A tryptophan on a β-strand lay at the center of this site on a Fis family transcriptional regulator, with helices and loops supplying the surrounding surface. The binder was a nanobody, mutated in successive trials, each built on and compared with the best design so far, the incumbent. Structures and effects on binding alike were a model's predictions, presumably sensible but never measured.

Target sequence: MKKTDKKHEKAIITALTKVCDQAMETFEGFQWLTHQVDFNDISRSIKVTCVFETRAQVSHFIGSPTGGEKRKEMSRLIQSELKPLGIQLQDSFKQIKFDSEEACLEEHQGKWNHRLGNL

Starting nanobody: EVQLVESGGGLVQPGGSLRLSCAASGFDLEFAVSSWVRQAPGKGLEWIGRIMMAGRTEYNPSLKSLVTISRDNSKNTLYLQMNSLRAEDTATYYCATLILLTNEPVDEYWGQGTTVTVSS

Predicted structure:
């Protein structure tokens, strides 16, 4: 990993930690988030996965009229923290994903590395 | 290199208290979800509880009154405080960590464990 990649990684981690702290206070059921990125093309490759406790919480977050507004709010929060780094998501709908601990437990026996896979 | 090293185990009398430590290196506990898990001799793994990135804790309901999980970010160390220990608390105690904000694959990392024996 190049020195500049490590500097970009640290900046991304700092930004996403701010997102995580606010999301814990704002969105019911939110547990944690993680990212995957290819430093050869950060803006096109970065994927943020937001993890909630239950399948129902995710469904409400992305599928209902009021949940759709919360999804947009989370997306805006993520993008607002990445923008100062020069990172503009190319397709936020595809680059910001929502998942749950319950789904990972049932489908992948709790093993997130298997569920998240590669970019 | 990611490492988790538990310490603080040993022999304790029934009714006693003990604090276990888990020293982390190679990553910051602040950016992880960390758990304590134990395994009594001849038994399966028993989840004790976890601490989230922002410090919120969750506990196994059967152990909730007996244990407290805390984290010291300045020392990068996770703690398990156990009170009113009984013979059935004899086990090897492990810390396990899911590192979330890294450019490496998300995976669960485990320490080697520290043994607690509760005996008169």
């Amino acid at each position: 990993m190049k020195k500049t990649d490590k500097k970009h990684e640290k900046a991304i981690i700092t930004a996403l930690t701010k997102v995580c702290d606010q999301a814990m206070e704002t969105f019911e059921g939110f547990q944690w988030l993680t990212h995957q990125v290819d430093f050869n093309d950060i803006s096109r490759s970065i994927k943020v996965t937001c993890v909630f406790e239950t399948r129902a919480q995710v469904s409400h977050f992305i599928g209902s009229p009021t949940g759709g507004e919360k999804r947009k709010e989370m997306s805006r929060l993520i993008q607002s923290e990445l923008k100062p780094l020069g990172i503009q998501l190319q397709d936020s709908f595809k680059q910001i994903k929502f998942d749950s601990e319950e789904a990972c437990l049932e489908e992948h026996q709790g093993k997130w590395n298997h569920r998240l896979g590669n970019l | 290199e990611v490492q988790l090293v538990e310490s603080g185990g040993g022999l304790v009398q029934p009714g006693g208290s003990l604090r276990l430590s888990c020293a982390a290196s190679g990553f910051d506990l602040e950016f992880a979800v960390s758990s304590w898990v134990r395994q009594a001799p001849g038994k399966g793994l028993e989840w004790i509880g976890r601490i989230m990135m922002a410090g919120r804790t969750e506990y196994n309901p059967s152990l909730k009154s007996l244990v407290t999980i805390s984290r010291d970010n300045s020392k990068n160390t996770l703690y398990l405080q156990m009170n009113s220990l009984r013979a059935e608390d004899t086990a090897t105690y492990y810390c396990a960590t899911l590192i979330l904000l890294t450019n490496e694959p998300v995976d669960e990392y485990w320490g080697q464990g520290t043994t607690v024996t509760v005996s008169s």

The nanobody began with Val33, Leu98 and Leu100 gathered around that tryptophan, target Trp32. In the first trial, L100V shortened the CDR3 leucine that rested on Trp32 and hydrogen-bonded through its backbone to target Thr34. Predicted affinity rose sharply, and the mutant became the incumbent. Valine kept both contacts, while binder Leu98 gained target Trp112 and binder Val106 lost Thr34. A compact, β-branched residue may have fitted better beside the target strand.

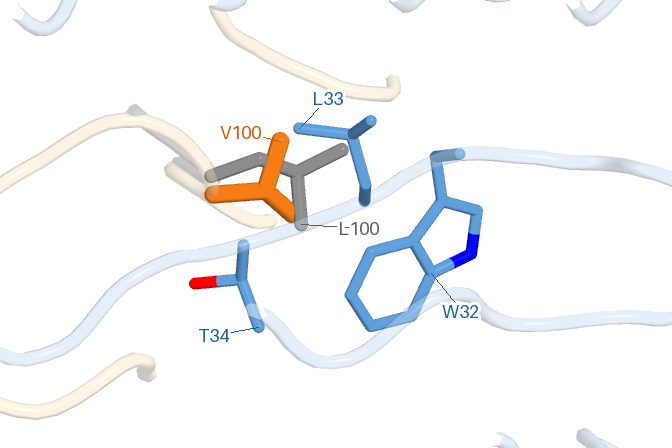
L100V beside target Trp32, Leu33 and Thr34, with the old side chain gray, the new one orange and target residues blue. Here and below, any dashes link polar atoms that lie close in one sampled model; a bond that most other predictions lack is treated as absent in the text.

R50H replaced the CDR2 arginine that hydrogen-bonded to target Gln31 and formed a salt bridge with target Glu101. It was predicted to destabilize the complex greatly. Histidine made no lasting contact, probably because it was too short and mostly uncharged.

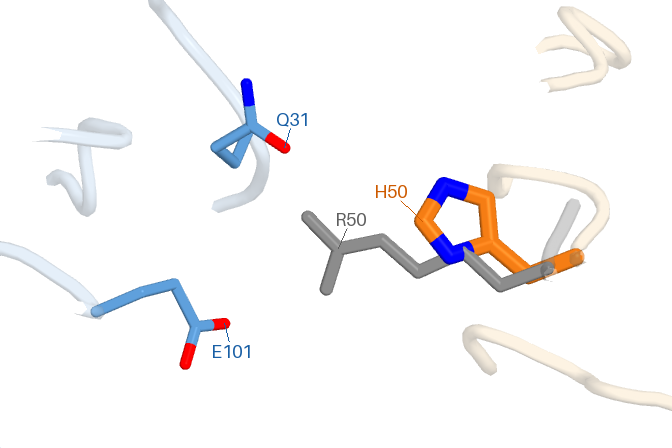
R50H with target Gln31 and Glu101.

L101W and T102S came together in CDR3, where the leucine lay against target Ile13, Leu16, Thr17 and Leu33 and the threonine grazed Glu9 and His35. The pair was expected to hurt badly. The nanobody could not be placed reliably; the bulky indole was a plausible but unisolated cause.

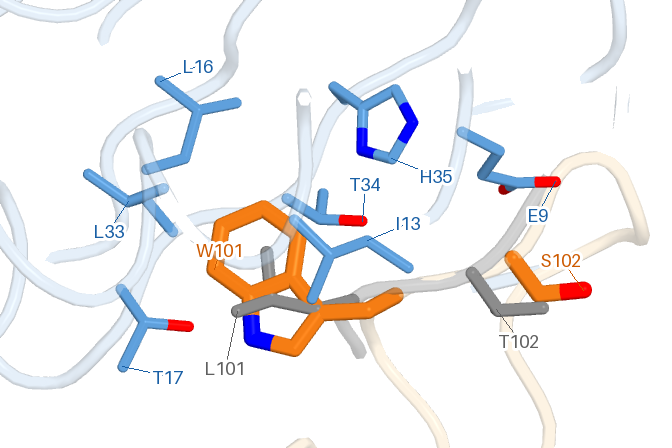
L101W and T102S among target Glu9, Ile13, Leu16, Thr17, Leu33 and His35.

L101Y changed only that leucine, nestled between the target's Ile13 helix and Leu33 strand. Predicted affinity fell steeply. No dependable binding mode emerged, suggesting that this space accepted a branched aliphatic chain more readily than an aromatic ring.

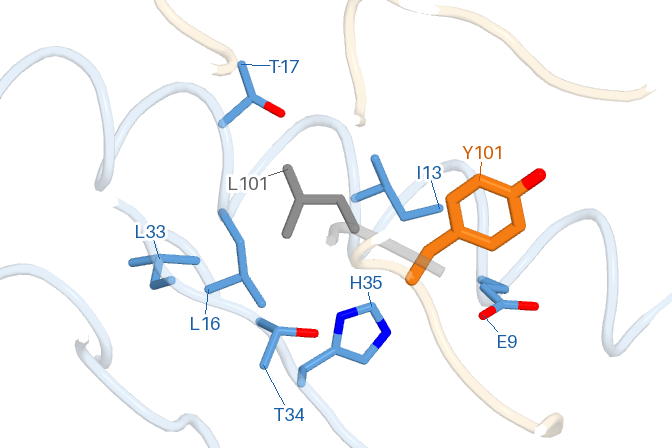
L101Y near target Ile13, Leu16, Thr17 and Leu33.

V100H and N103A altered the valine on target Trp32 and a CDR3 asparagine that touched target Phe39 and made a backbone hydrogen bond to Glu9. The result was expected to be a much weaker binder. Its position was uncertain, and either a polar ring against Trp32 or the trimming of the asparagine could have been responsible.

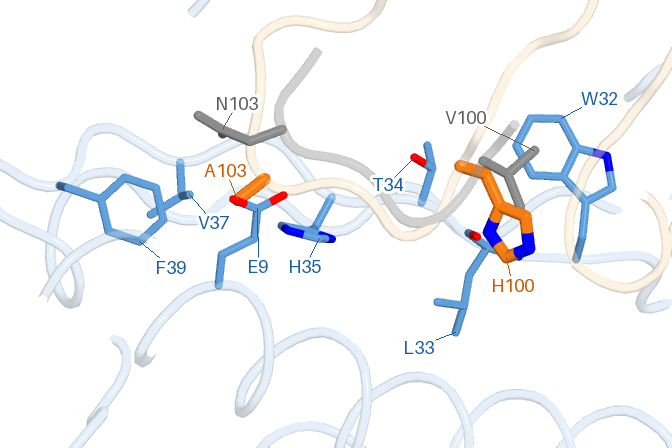
V100H and N103A with target Glu9, Trp32, Thr34 and Phe39.

P105L exchanged a CDR3 proline that only brushed target Asn113. The modelled interface deteriorated. Leucine actually made fuller contact with Asn113, so the cost may have come from losing proline's restraint on the loop.

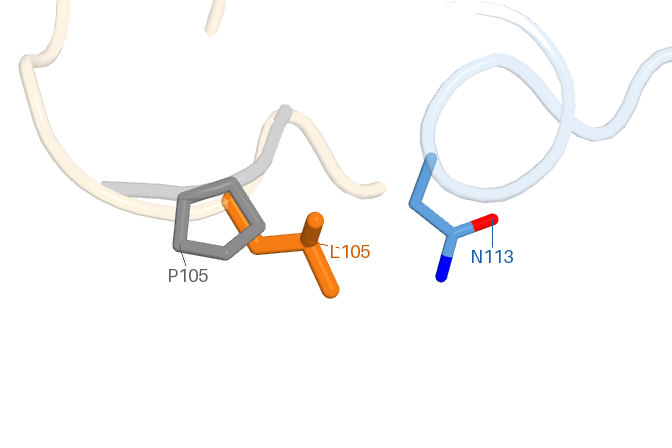
P105L next to target Asn113.

L98W enlarged the CDR3 leucine that leaned on target Trp32 and Trp112. This was predicted to destabilize the complex severely. The new ring left Trp32 and merely skimmed Gly110 and Trp112, and binder Val106 lost its backbone hydrogen bond with target Asn113. The added bulk probably displaced the loop.

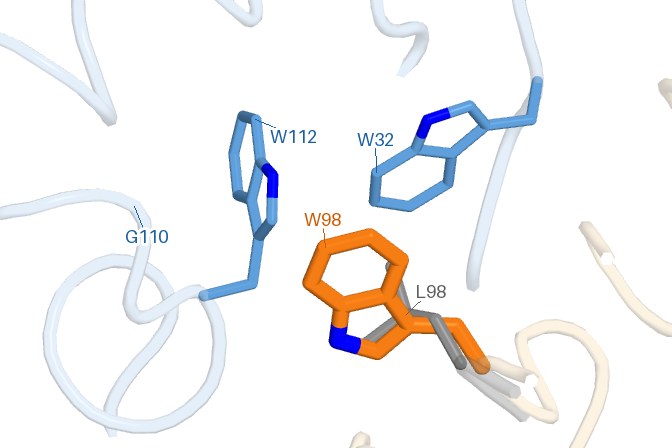
L98W with target Trp32, Gly110 and Trp112.

V106P replaced the CDR3 valine that contacted target Trp112 and Leu116 and shared that backbone bond with Asn113. It was expected to help, and joined L100V in the incumbent. Proline retained these contacts and added target Trp32 and Thr34, while binder Asn103 and Pro105 settled against target Val37 and Asn113, respectively. The ring likely steadied the loop while leaving its carbonyl free to accept the hydrogen bond.

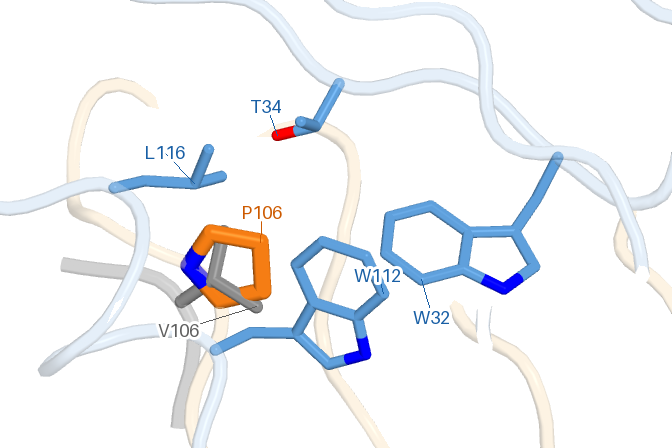
V106P among target Trp32, Thr34, Trp112 and Leu116.

L101F and P106S changed the leucine on target Ile13 and Leu16 and the new proline on Trp32, Thr34, Trp112 and Leu116. Predicted affinity fell far below the incumbent's. The model found no convincing arrangement; aromatic crowding, a looser loop or both might explain it.

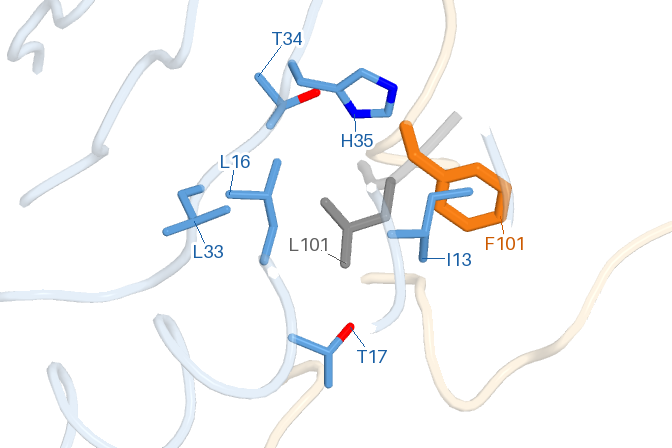
L101F beside target Ile13, Leu16, Thr17 and Leu33.

R50N and V100T substituted the arginine paired with target Gln31 and Glu101 and the valine on Trp32 and Thr34. The modelled interface deteriorated markedly. Threonine preserved valine's contacts, but asparagine found no stable partner, and binder Met53 and Asn103 lost target Trp32 and Phe39, respectively. The missing salt bridge was a likely contributor, given R50H.

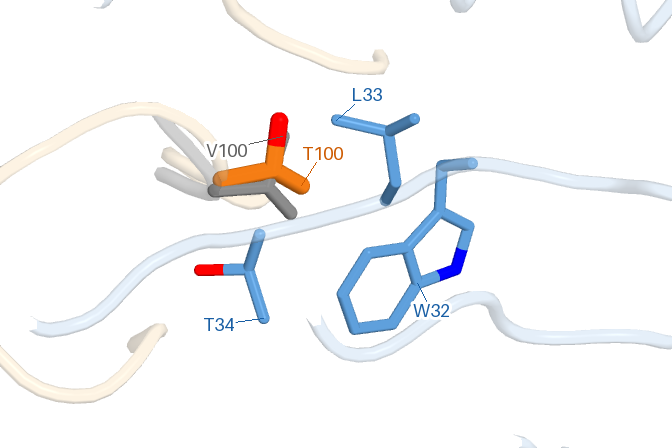
V100T against target Trp32, Leu33 and Thr34.

F31Y added a hydroxyl to the CDR1 phenylalanine on target Ile13, while M52L replaced the CDR2 methionine on target Met24 and Gln31. Together they were predicted to stabilize the complex, and both entered the incumbent. Tyrosine stayed on Ile13, and leucine kept Met24 but not Gln31. These contacts did not explain the gain, and neither mutation was tested alone.

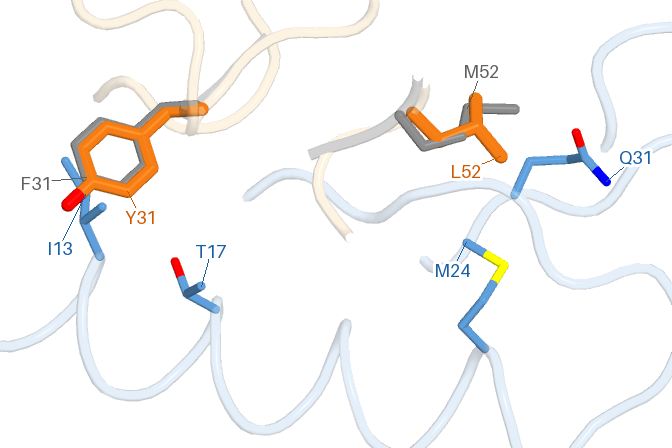
F31Y and M52L with target Ile13, Thr17, Met24 and Gln31.

N103H swapped the asparagine that by then lay against target Val37 and Phe39 and hydrogen-bonded to Glu9 and the Val37 backbone. Predicted affinity was essentially unchanged, so the incumbent stayed. Histidine kept Phe39 and the backbone bond to Glu9, added a side-chain bond to Glu9 and reached target Met1. Binder Leu101 traded target Leu16 for Thr17, and binder Leu98 lost Trp112, so gains and losses may have cancelled.

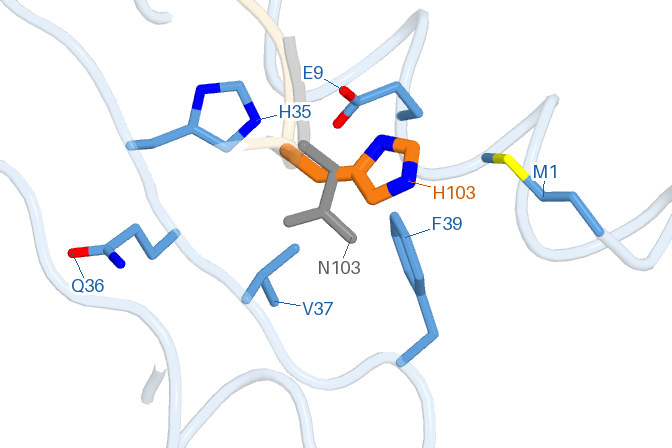
N103H near target Met1, Glu9, Val37 and Phe39.

R50D reversed the charge facing target Gln31 and Glu101, and T102S trimmed the threonine lightly touching Glu9 and His35. A far weaker binder was expected. Aspartate held no contact and was probably repelled by Glu101, while serine remained peripheral. Elsewhere, binder Asn103 reached target Met1 but lost its bond to Val37, and binder Met53 and Pro105 left target Trp32 and Gly117, respectively.

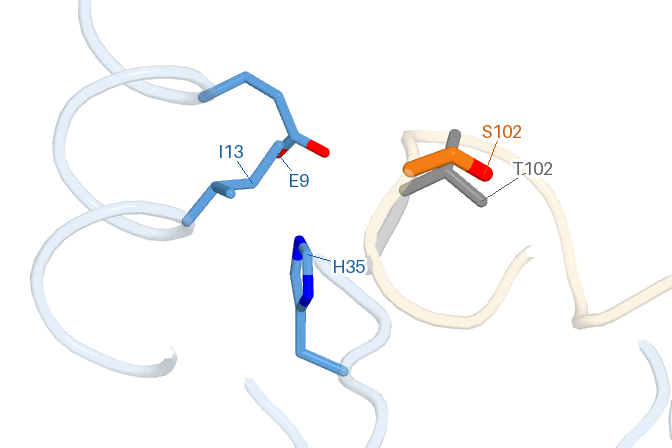
T102S with target Glu9, Ile13 and His35.

N103I and P106D replaced the asparagine by target Glu9, Val37 and Phe39 and the proline against Trp32, Trp112 and Leu116. The combination was expected to hurt greatly. No trustworthy complex resulted, perhaps because a charge met a nonpolar patch while a hydrocarbon replaced a hydrogen-bonding side chain.

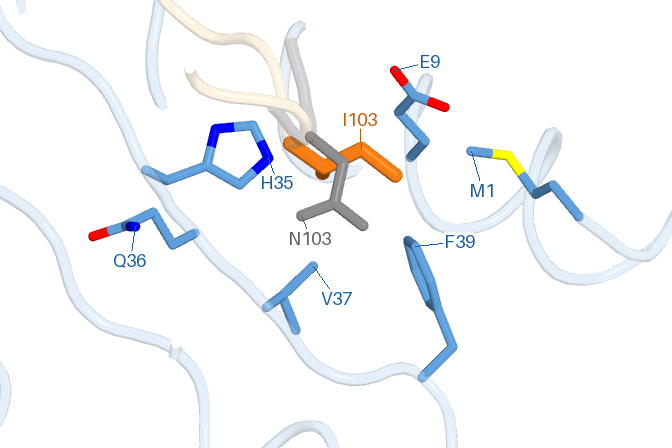
N103I beside target Glu9, His35, Val37 and Phe39.

V100F put an aromatic ring in place of the valine that touched target Trp32 and bonded to Thr34. Predicted affinity fell drastically. The nanobody's placement became unclear, consistent with limited room beside the strand.

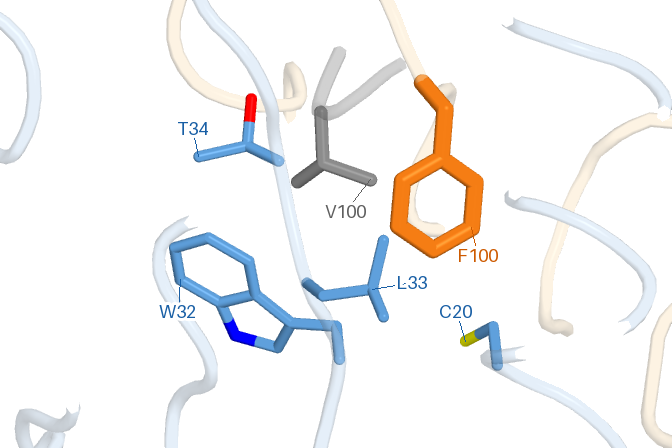
V100F with target Cys20, Trp32, Leu33 and Thr34.

N103S shortened the asparagine contacting target Glu9, Val37 and Phe39. The modelled interface fared about the same, and the incumbent kept asparagine. Serine hydrogen-bonded to target Glu9 and His35 and still touched Phe39, although binder Pro105 lost Gly117. Different polar side chains could apparently find partners here.

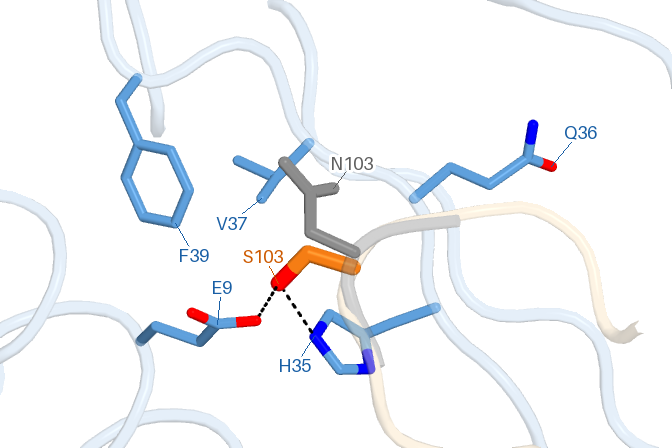
N103S among target Glu9, His35, Val37 and Phe39.

L98F and P105H changed the leucine on target Trp32 and Trp112 and the proline on Asn113 and Gly117. They were predicted to destabilize the complex substantially. Phenylalanine kept both tryptophans and histidine kept Asn113, but binder Pro106 lost Trp112 and its backbone bond with Asn113. New contacts with target Thr17 and Glu9 elsewhere apparently could not compensate. The broken bond echoed L98W, though either mutation could have shifted the loop.

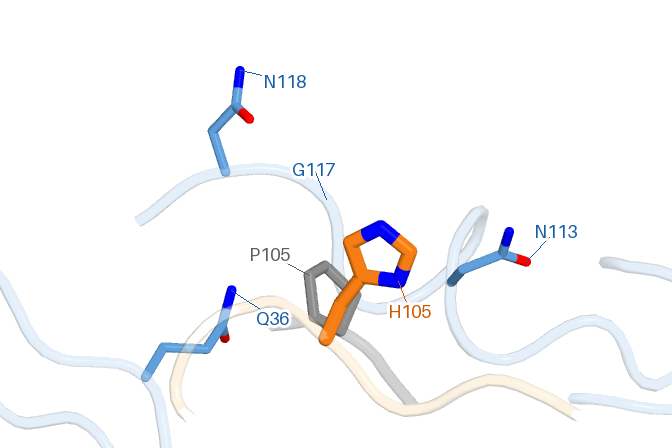
P105H near target Gln36, Asn113, Gly117 and Asn118.

The best design overall carried F31Y, M52L, L100V and V106P. Its interface was modelled with confidence, and it was expected to be a much stronger binder than the starting nanobody.

Final nanobody: EVQLVESGGGLVQPGGSLRLSCAASGFDLEYAVSSWVRQAPGKGLEWIGRILMAGRTEYNPSLKSLVTISRDNSKNTLYLQMNSLRAEDTATYYCATLIVLTNEPPDEYWGQGTTVTVSS

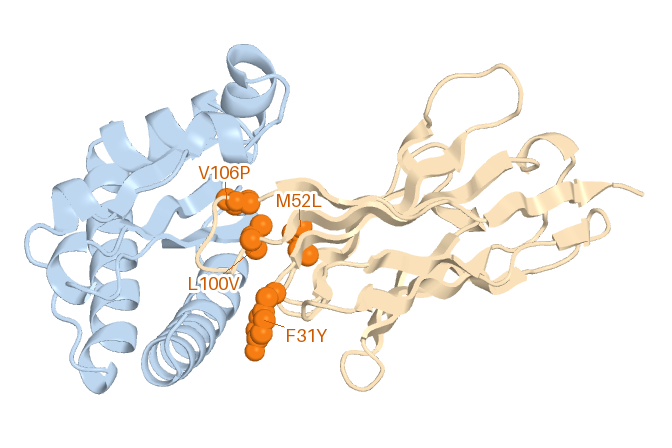
The whole final complex, with the target pale blue, the binder pale orange and the side chains changed by F31Y, M52L, L100V and V106P as orange spheres.

Overall, the predictions favored compact, nonpolar CDR3 side chains: Leu98 and Pro106 against target Trp32 and Trp112, Val100 on Trp32, and Leu101 between target Ile13, Leu16 and Leu33. They also favored keeping binder Pro105 and the backbone bonds to target Thr34 and Asn113. In CDR2, the preference was for a long, positive Arg50 reaching target Gln31 and Glu101. Binder Tyr31 and Leu52, on target Ile13 and Met24, were favored as a pair, while position 103 accepted polar asparagine, histidine or serine about equally. The changes to avoid in the binder, by these predictions, were aromatic rings at 98, 100 or 101, replacement of Arg50 or Pro105 and, less certainly because they were tested only in pairs, polar substitutes for Pro106.